Nanobody replacements against a Sel1 repeat protein

The target is a Sel1 repeat family protein from Legionellaceae: MMLGWWKQFKIKHLLKQLRLLSTNRLNNTSSTELVQKEIALYFQLAKLYEAMIGKKKYPFAREQALACYRAAAALDNAEAQFLVGQKSLEEGRLREELQSSGFLASDANTAYLTMSFKDAHGFLLAAEKHQHIKAKRLRGLCYINGWGVPIDKNAGFDLVVASIEQENAWDRVQKIFAELGINQSSFFSELFQHRK

The starting nanobody, numbered sequentially along its chain, is: QVQLQESGGGLVQPGGSLRLSCAASGSTFSIYLMGWYRQAPGKQRELVAAIRSDGRTNYADSVKGRFTISRDNAKNTVYLQMNSLKPEDTAVYYCTALVRSDFAFYWGQGTQVTVSS

The predicted pose of the binder on its target:
């Protein structure tokens, strides 16, 4: 009760600040510093909405958090672009999985999953232009699976490898491949090579 | 499909040298990277050295300056020259290859290197 009241009060305060900052920006009275502040406030607001996800009093908290990240992404913030891209990818994958099981098989669901994958690739590409390593890695996964782009396994390989080179992560490449779900046959290769 | 065969391991005194070899066979034209990882008893497998198809190399900090990785593309063979060997270099050394067409790592069976008086 007390915690919920505090969060609502903080949200109203952040929204007032964001309205002022966005008005100044649209009236050409903003600066790089003020744009960075606006981005930071969107992240604070998104975190507050995220803390309310699943609560009966706040049925739209998930959508409101995502809207904050989308606003920060529109201000060309790389981490927000990555988060929106990652979320859109997760949504598309979930809808694809449900459709293949027959639960949500429909033309409407096909349209939503297609749009989610296109959004995912677009936002991941935008983040990658800022040298965002994980966005580059996930965009590689988009090419491998045809998510928002035609399948191109060579492009996918190049993006994943480039992401590993960029952070010099060859020492943990097996973990990275496992986390991406690339090469389901790696279990069999490891089994044959590591037979006890 | 790629097969890797290591050779050159053995017992050596501290300060000594060994040269490991790893020959790749099979569908080798799309090998992007070859390298060496090692695993000592009770420890995680760790990178020792890697060489990419364009010649760029990586070394673990613990072996930098003592070990040299090289590649003979005509023979599809990678070499690890190990100098100034220390007891802590004792491990099973595994050859590996990252194959572009398979999008997978391949591993050899390993060769034992023991540095002991």
């Amino acid at each position: 009760m007390m915690l919920g009241w505090w969060k609502q009060f903080k949200i109203k305060h952040l929204l007032k600040q964001l309205r002022l900052l966005s008005t100044n920006r649209l009236n050409n009275t903003s600066s790089t510093e003020l744009v960075q502040k606006e981005i930071a406030l969107y992240f604070q607001l998104a975190k507050l909405y995220e803390a309310m996800i699943g609560k009966k009093k706040y049925p739209f908290a998930r959508e409101q958090a995502l809207a904050c990240y989308r606003a920060a992404a529109a201000l060309d913030n790389a981490e927000a672009q990555f988060l929106v891209g990652q979320k859109s990818l997760e949504e598309g994958r979930l809808r694809e999985e449900l459709q293949s099981s027959g639960f949500l098989a429909s033309d409407a669901n096909t349209a939503y999953l297609t749009m989610s994958f296109k959004d995912a690739h677009g936002f991941l590409l935008a983040a990658e232009k800022h040298q965002h390593i994980k966005a580059k890695r996930l965009r590689g996964l988009c090419y491998i699976n045809g998510w928002g782009v035609p399948i191109d396994k060579n492009a996918g390989f190049d993006l994943v490898v480039a992401s590993i080179e960029q952070e010099n992560a060859w020492d943990r490449v097996q973990k990275i491949f496992a986390e991406l779900g690339i090469n389901q046959s790696s279990f069999f290769s490891e089994l044959f090579q590591h037979r006890k | 499909q790629v097969q890797l065969q290591e050779s050159g391991g053995g017992l050596v005194q501290p300060g000594g040298s060994l040269r490991l070899s790893c020959a790749a066979s099979g569908s080798t034209f799309s090998i992007y990277l070859m390298g060496w990882y090692r695993q000592a008893p009770g420890k995680q497998r760790e990178l020792v050295a890697a060489i990419r198809s364009d010649g760029r190399t990586n070394y673990a900090d613990s072996v930098k300056g003592r070990f040299t990785i090289s590649r003979d593309n005509a023979k599809n063979t990678v070499y690890l020259q190990m100098n100034s060997l220390k007891p802590e270099d004792t491990a099973v050394y595994y050859c590996t290859a990252l194959v572009r067409s398979d999008f997978a790592f391949y591993w050899g069976q390993g060769t034992q290197v023991t540095v002991s008086s």

All structures and outcomes here come from computation, and none from experiment.

1. Changing leucine 98 to arginine in the nanobody's CDR3 loop makes predicted affinity much lower than in the starting design, the first baseline. Leu98 sits against the target's Phe157, Trp170 and Phe177, whereas the arginine design cannot be placed reliably. Burying a charge among these aromatic rings is probably costly.

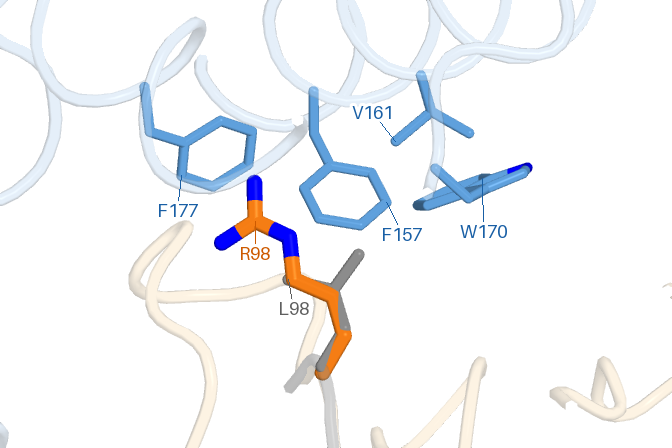
Leucine 98 to arginine, overlaid on the baseline pose, with the old side chain gray, the new one orange and target Phe157, Trp170 and Phe177 blue. Each close-up shows one of several predicted models, with close polar atoms joined by dashes; the text counts only contacts that most of the models share.

2. Arginine 52 to tyrosine in CDR2, with arginine 100 to tryptophan in CDR3, is predicted to be very damaging. In the baseline, Arg52 forms a salt bridge with the target's Glu165, and Arg100 with its Asp158. Neutral rings cannot supply those charge pairs, which may explain why no dependable pose emerges, though either replacement could be responsible.

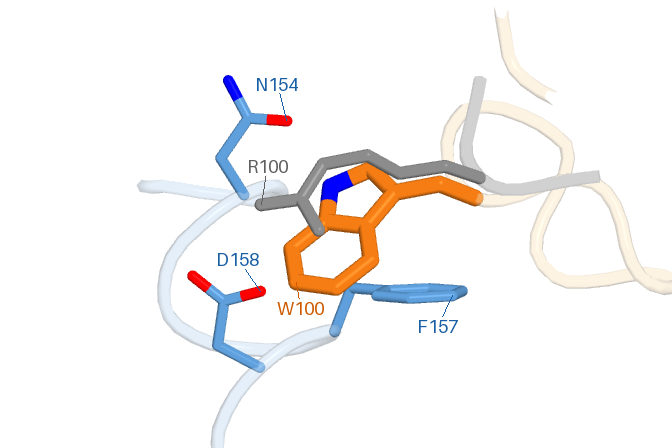
Arginine 100 to tryptophan, overlaid on the baseline pose near target Asn154, Phe157 and Asp158.

3. With arginine 100 to methionine alone, computed binding goes down sharply. Methionine could in principle lie against the target's Phe157 as arginine does, but it has no charge to offer neighboring Asp158. The pose becomes uncertain, suggesting that a long, flexible side chain is not enough here.

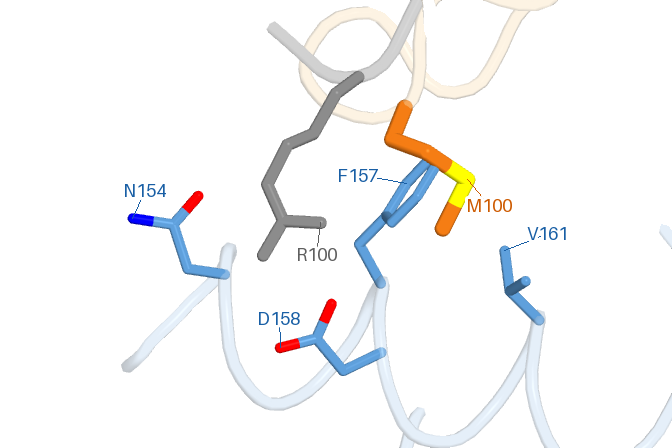
Arginine 100 to methionine, set on the baseline pose beside target Phe157 and Asp158.

4. The design with phenylalanine 103 to aspartate in CDR3 is predicted to bind worse. Phe103 covers a hydrophobic patch made of the target's Ile144, Phe157, Val160 and Ile182. The new design has no clear placement, plausibly because a carboxylate gains little there in return for shedding its water.

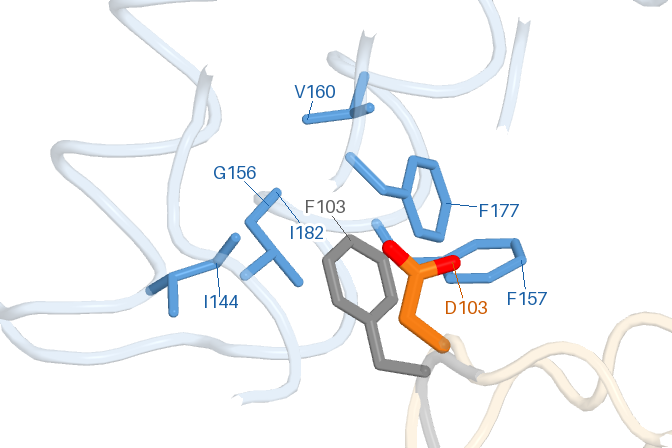
Phenylalanine 103 to aspartate, overlaid on the baseline pose among target Ile144, Phe157, Val160 and Ile182.

5. Pairing leucine 33 to isoleucine in CDR1 with phenylalanine 105 to tyrosine in CDR3 gives far lower predicted affinity. Both original residues touch the target's Trp170, and Phe105 also meets its Val173 and Phe177. A shifted branch and an added hydroxyl leave the pose unresolved, hinting at a tight fit at one or both positions.

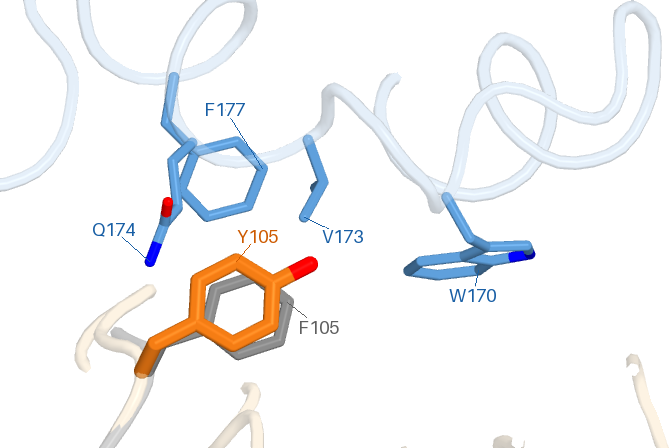
Phenylalanine 105 to tyrosine, set on the baseline pose with target Trp170, Val173, Gln174 and Phe177.

6. Leucine 98 to isoleucine and tyrosine 106 to aspartate, both in CDR3, send computed binding steeply down. Leu98 faces the target's aromatic cluster, while Tyr106 has no lasting contact with the target. No reliable complex is modelled. Altered branching may spoil the fit, or the aspartate may unsettle the loop.

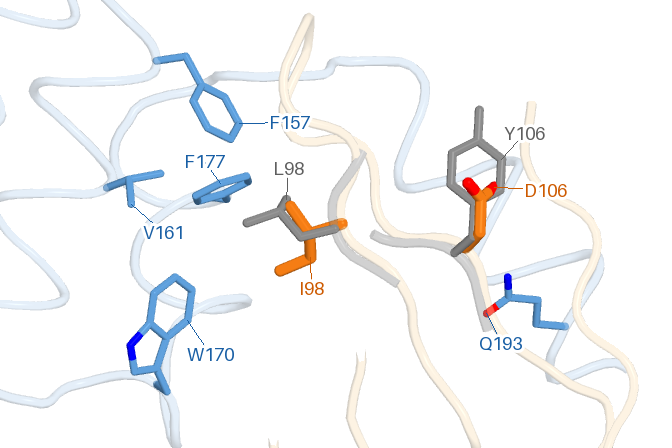
Leucine 98 to isoleucine and tyrosine 106 to aspartate, overlaid on the baseline pose with target Phe157, Trp170, Phe177 and Gln193.

7. Predicted affinity is lower with tyrosine 32 to tryptophan in CDR1 plus arginine 56 to lysine in CDR2. Tyr32 rests on the target's Phe157, Val161 and Trp170 and hydrogen bonds to its Glu165, which also pairs with the nanobody's Arg56. Lysine keeps the charge with less reach, and tryptophan adds bulk without the hydroxyl. Either could account for the uncertain pose that results.

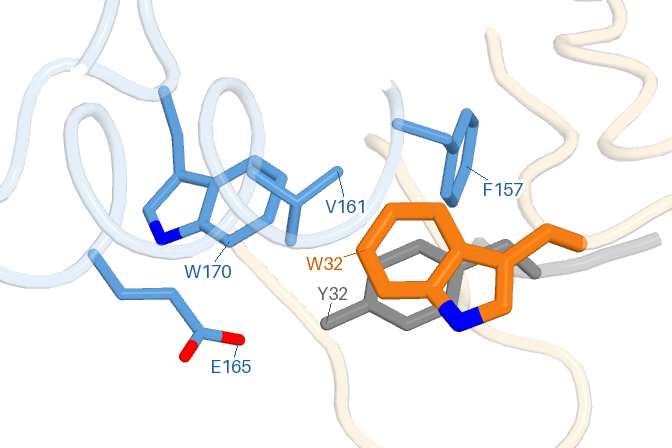
Tyrosine 32 to tryptophan, with target Phe157, Val161, Glu165 and Trp170.

8. Leucine 33 to glycine is predicted to be severely damaging. The replacement removes a side chain that leans on the target's Trp170, and the nanobody no longer finds a convincing position. Lost hydrophobic contact is a likely cause, perhaps along with a more flexible backbone.

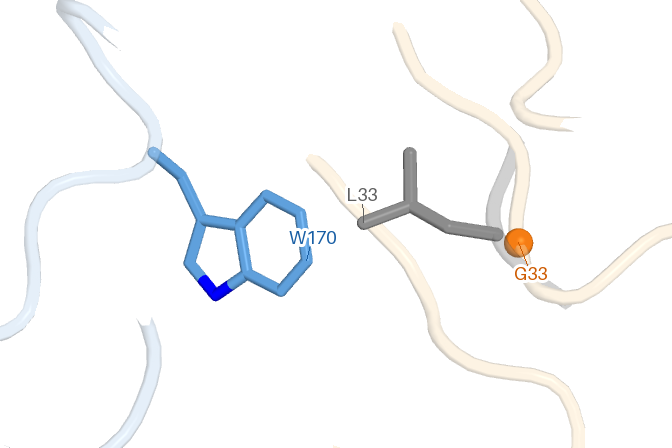
Leucine 33 to glycine, set on the baseline pose next to target Trp170.

9. A design combining leucine 98 to methionine and phenylalanine 105 to serine is predicted to bind much worse. Both baseline side chains press against the target's Trp170 and Phe177, and without them the pose is undetermined. Small, polar serine probably leaves a gap, although methionine's different shape may also contribute.

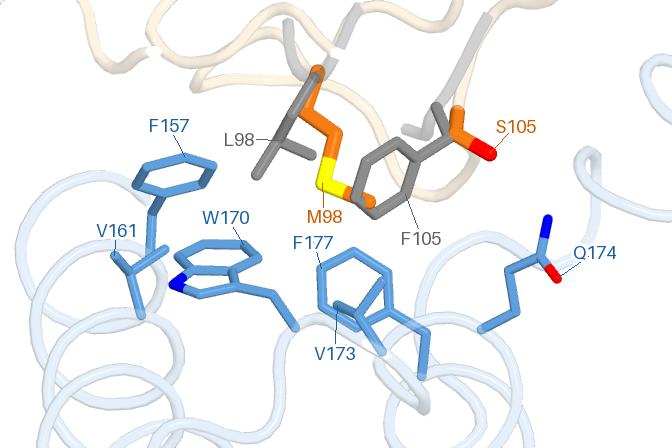
Leucine 98 to methionine and phenylalanine 105 to serine, overlaid on the baseline pose with target Phe157, Trp170, Val173 and Phe177.

10. With valine 99 to serine in CDR3, computed binding goes up, and this design becomes the baseline. Either residue only grazes the target's Phe157. Elsewhere, the nanobody's Arg52 and Asn58 gain contact with target Trp170, and Phe105 with target Gln174. The hydrogen bonds from nanobody Tyr32 and Tyr37 disappear, and Arg52 loses its packing against target Glu165 while keeping the salt bridge. The benefit seems indirect, perhaps from how the loop settles.

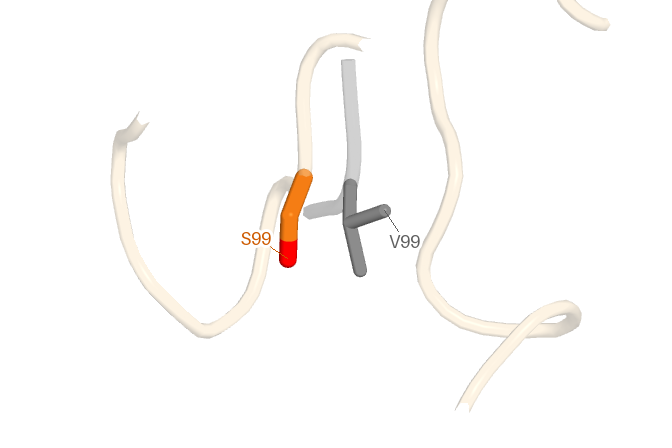
Valine 99 to serine, with no target residue near enough to show.

11. Asparagine 58 to threonine in CDR2 lowers predicted affinity relative to the new baseline. Asn58 lies against the target's Trp170, but threonine only brushes that ring and nearby Asn168. As the pose shifts, target Trp170 loses the nanobody's Arg52 and picks up its Tyr37, Leu47 and Leu98, while Phe105 leaves target Gln174. The exchange apparently does not pay.

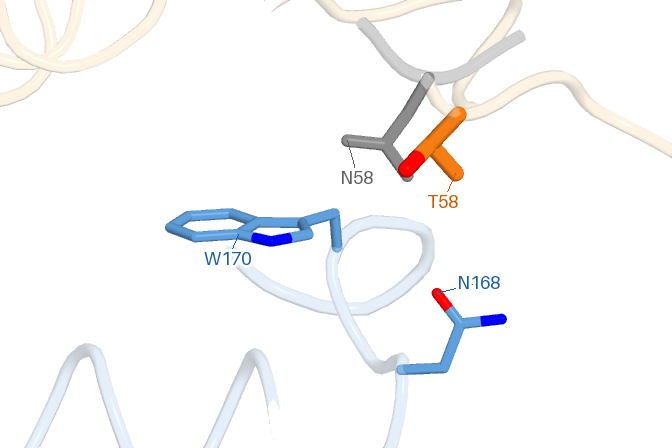
Asparagine 58 to threonine, beside target Asn168 and Trp170.

12. After changing leucine 33 to glutamine, the nanobody is predicted to bind far worse. The pose moves, and leucine's firm contact with the target's Trp170 dwindles to a light touch. Together with the glycine result, this suggests the position needs a hydrophobic side chain that fits the ring.

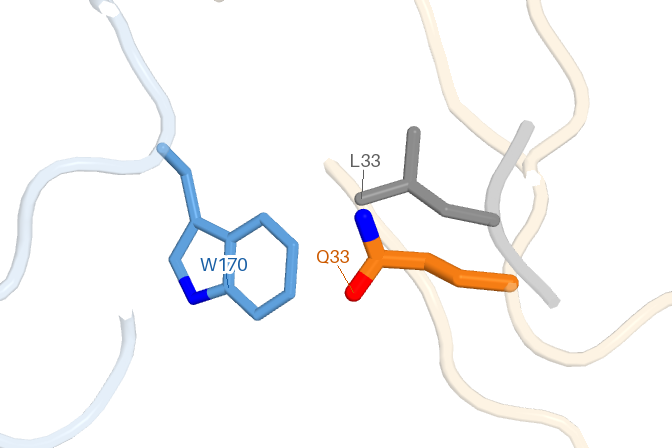
Leucine 33 to glutamine, beside target Trp170.

13. Arginine 52 to histidine is predicted to be highly damaging. Histidine still meets the target's Trp170, but it is shorter and mostly neutral, and the salt bridge to target Glu165 is gone. Other contacts around Trp170 rearrange, and nanobody Phe105 leaves target Gln174. The missing charge is the likeliest explanation, consistent with the earlier tyrosine design.

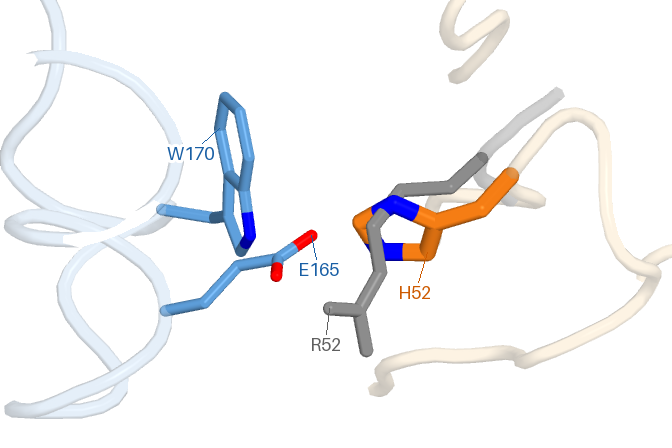
Arginine 52 to histidine, with target Glu165 and Trp170.

14. Tyrosine 32 to tryptophan, now on its own, makes predicted affinity much lower. Tyrosine fits against the target's Phe157, Val161 and Trp170, while tryptophan yields no trustworthy pose, perhaps because its larger ring crowds the site. The baseline differs from that of design 7, so the steeper drop does not show that lysine helped there.

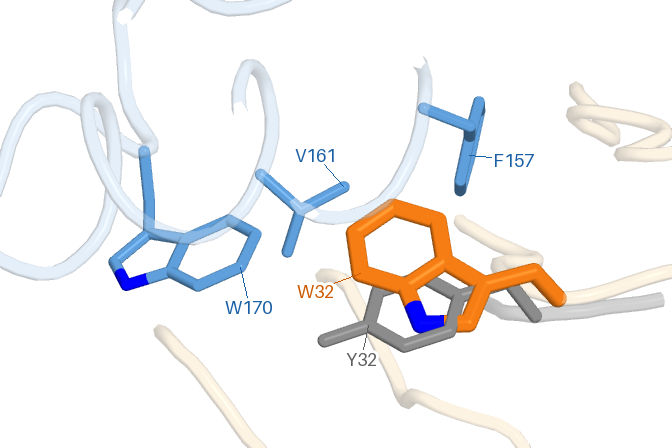
Tyrosine 32 to tryptophan, among target Phe157, Val161 and Trp170.

15. Alanine 104 to asparagine in CDR3 is predicted to be tolerated, with computed binding essentially unchanged. Alanine only skims the target's Asn183, and asparagine finds no consistent partner, so there seems little to gain or lose. The baseline keeps alanine.

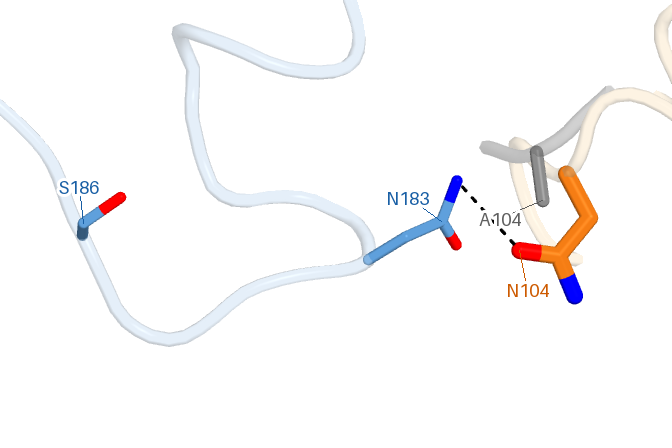
Alanine 104 to asparagine, near target Asn183 and Ser186.

16. Asparagine 58 to phenylalanine together with leucine 98 to lysine drives computed binding far down. In the baseline, Asn58 touches the target's Trp170, and Leu98 its Phe157 and Phe177. The new design cannot be positioned with any certainty. A charge at position 98 recalls the first design, but the bulky phenylalanine may share the blame.

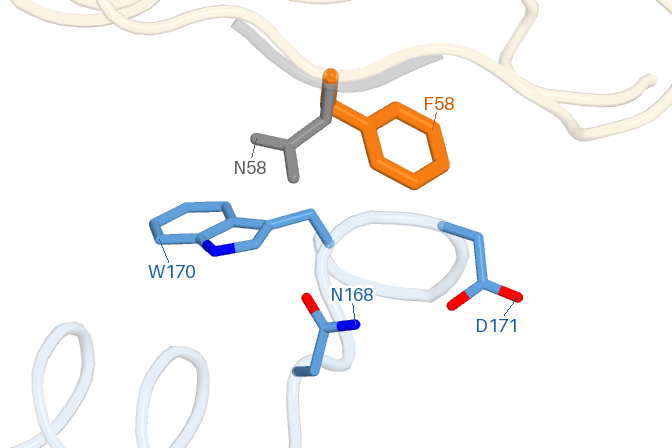
Asparagine 58 to phenylalanine, overlaid on the baseline pose with target Asn168, Trp170 and Asp171.

17. Phenylalanine 103 to valine is predicted to be advantageous, and it joins Ser99 in the baseline. Valine keeps phenylalanine's contacts with the target's Ile144, Lys153, Phe157 and Ile182 but no longer reaches Phe177. The pose adjusts, bringing nanobody Arg100 against target Asn154. Unlike aspartate, valine is both smaller and hydrophobic, which may let the loop sit more comfortably.

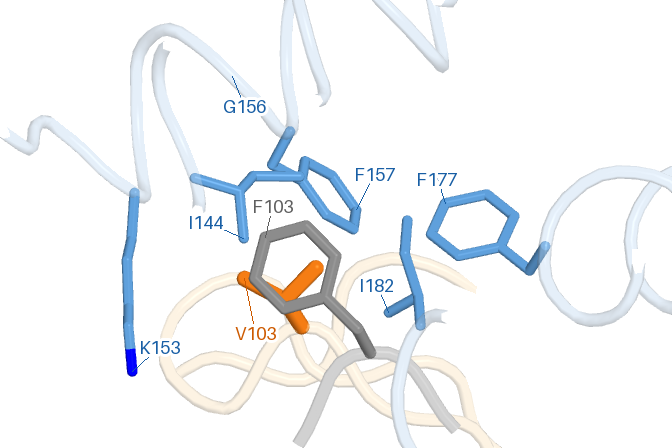
Phenylalanine 103 to valine, with target Ile144, Lys153, Phe157, Phe177 and Ile182.

18. Predicted affinity is higher with phenylalanine 29 to serine in CDR1 plus asparagine 58 to threonine, and both are kept. Position 29 makes no sustained target contact before or after. Thr58 holds on to the target's Trp170 and adds its Asp171. Since threonine alone fared worse in design 11, the gain could come from Ser29 or from the changed setting with Val103, and the contacts cannot settle which.

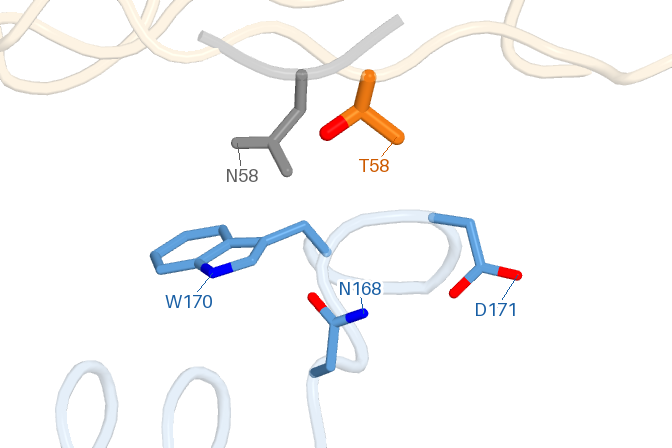
Asparagine 58 to threonine, with target Asn168, Trp170 and Asp171.

Design 18 is the best overall. It carries Ser29, Thr58, Ser99 and Val103, has a confidently modelled interface, and is predicted to bind far better than the start.

Its sequence is: QVQLQESGGGLVQPGGSLRLSCAASGSTSSIYLMGWYRQAPGKQRELVAAIRSDGRTTYADSVKGRFTISRDNAKNTVYLQMNSLKPEDTAVYYCTALSRSDVAFYWGQGTQVTVSS

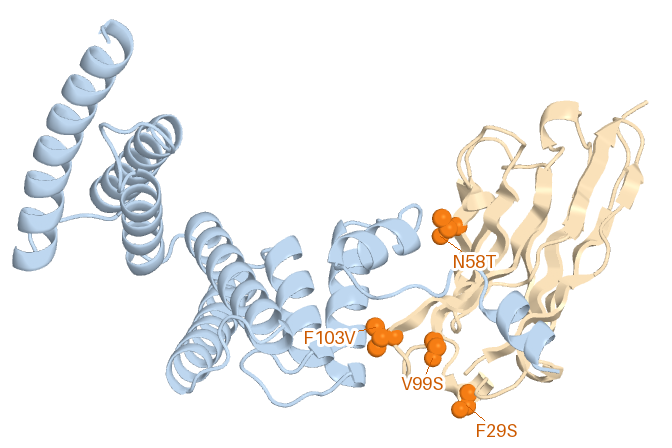
The whole final complex, with the target pale blue, the nanobody pale orange and the side chains that differ from the start as orange spheres.

Against this target, the predictions favor closely fitted hydrophobic side chains over its Phe157, Trp170 and Phe177. The nanobody supplies these with Tyr32, Leu33, Leu98 and Phe105, although Phe105 is only ever changed alongside another residue. They also favor positive charge opposite the acidic residues nearby: Arg52, supported by Arg56, for target Glu165, and Arg100 for target Asp158.

On the nanobody, position 103 does best with compact, hydrophobic valine, position 99 prefers serine to valine, and threonine at 58 should be judged in context. The predictions argue against putting charge at 98 or 103, removing it at 52 or 100, enlarging Tyr32, or giving up the hydrophobic side chain at 33.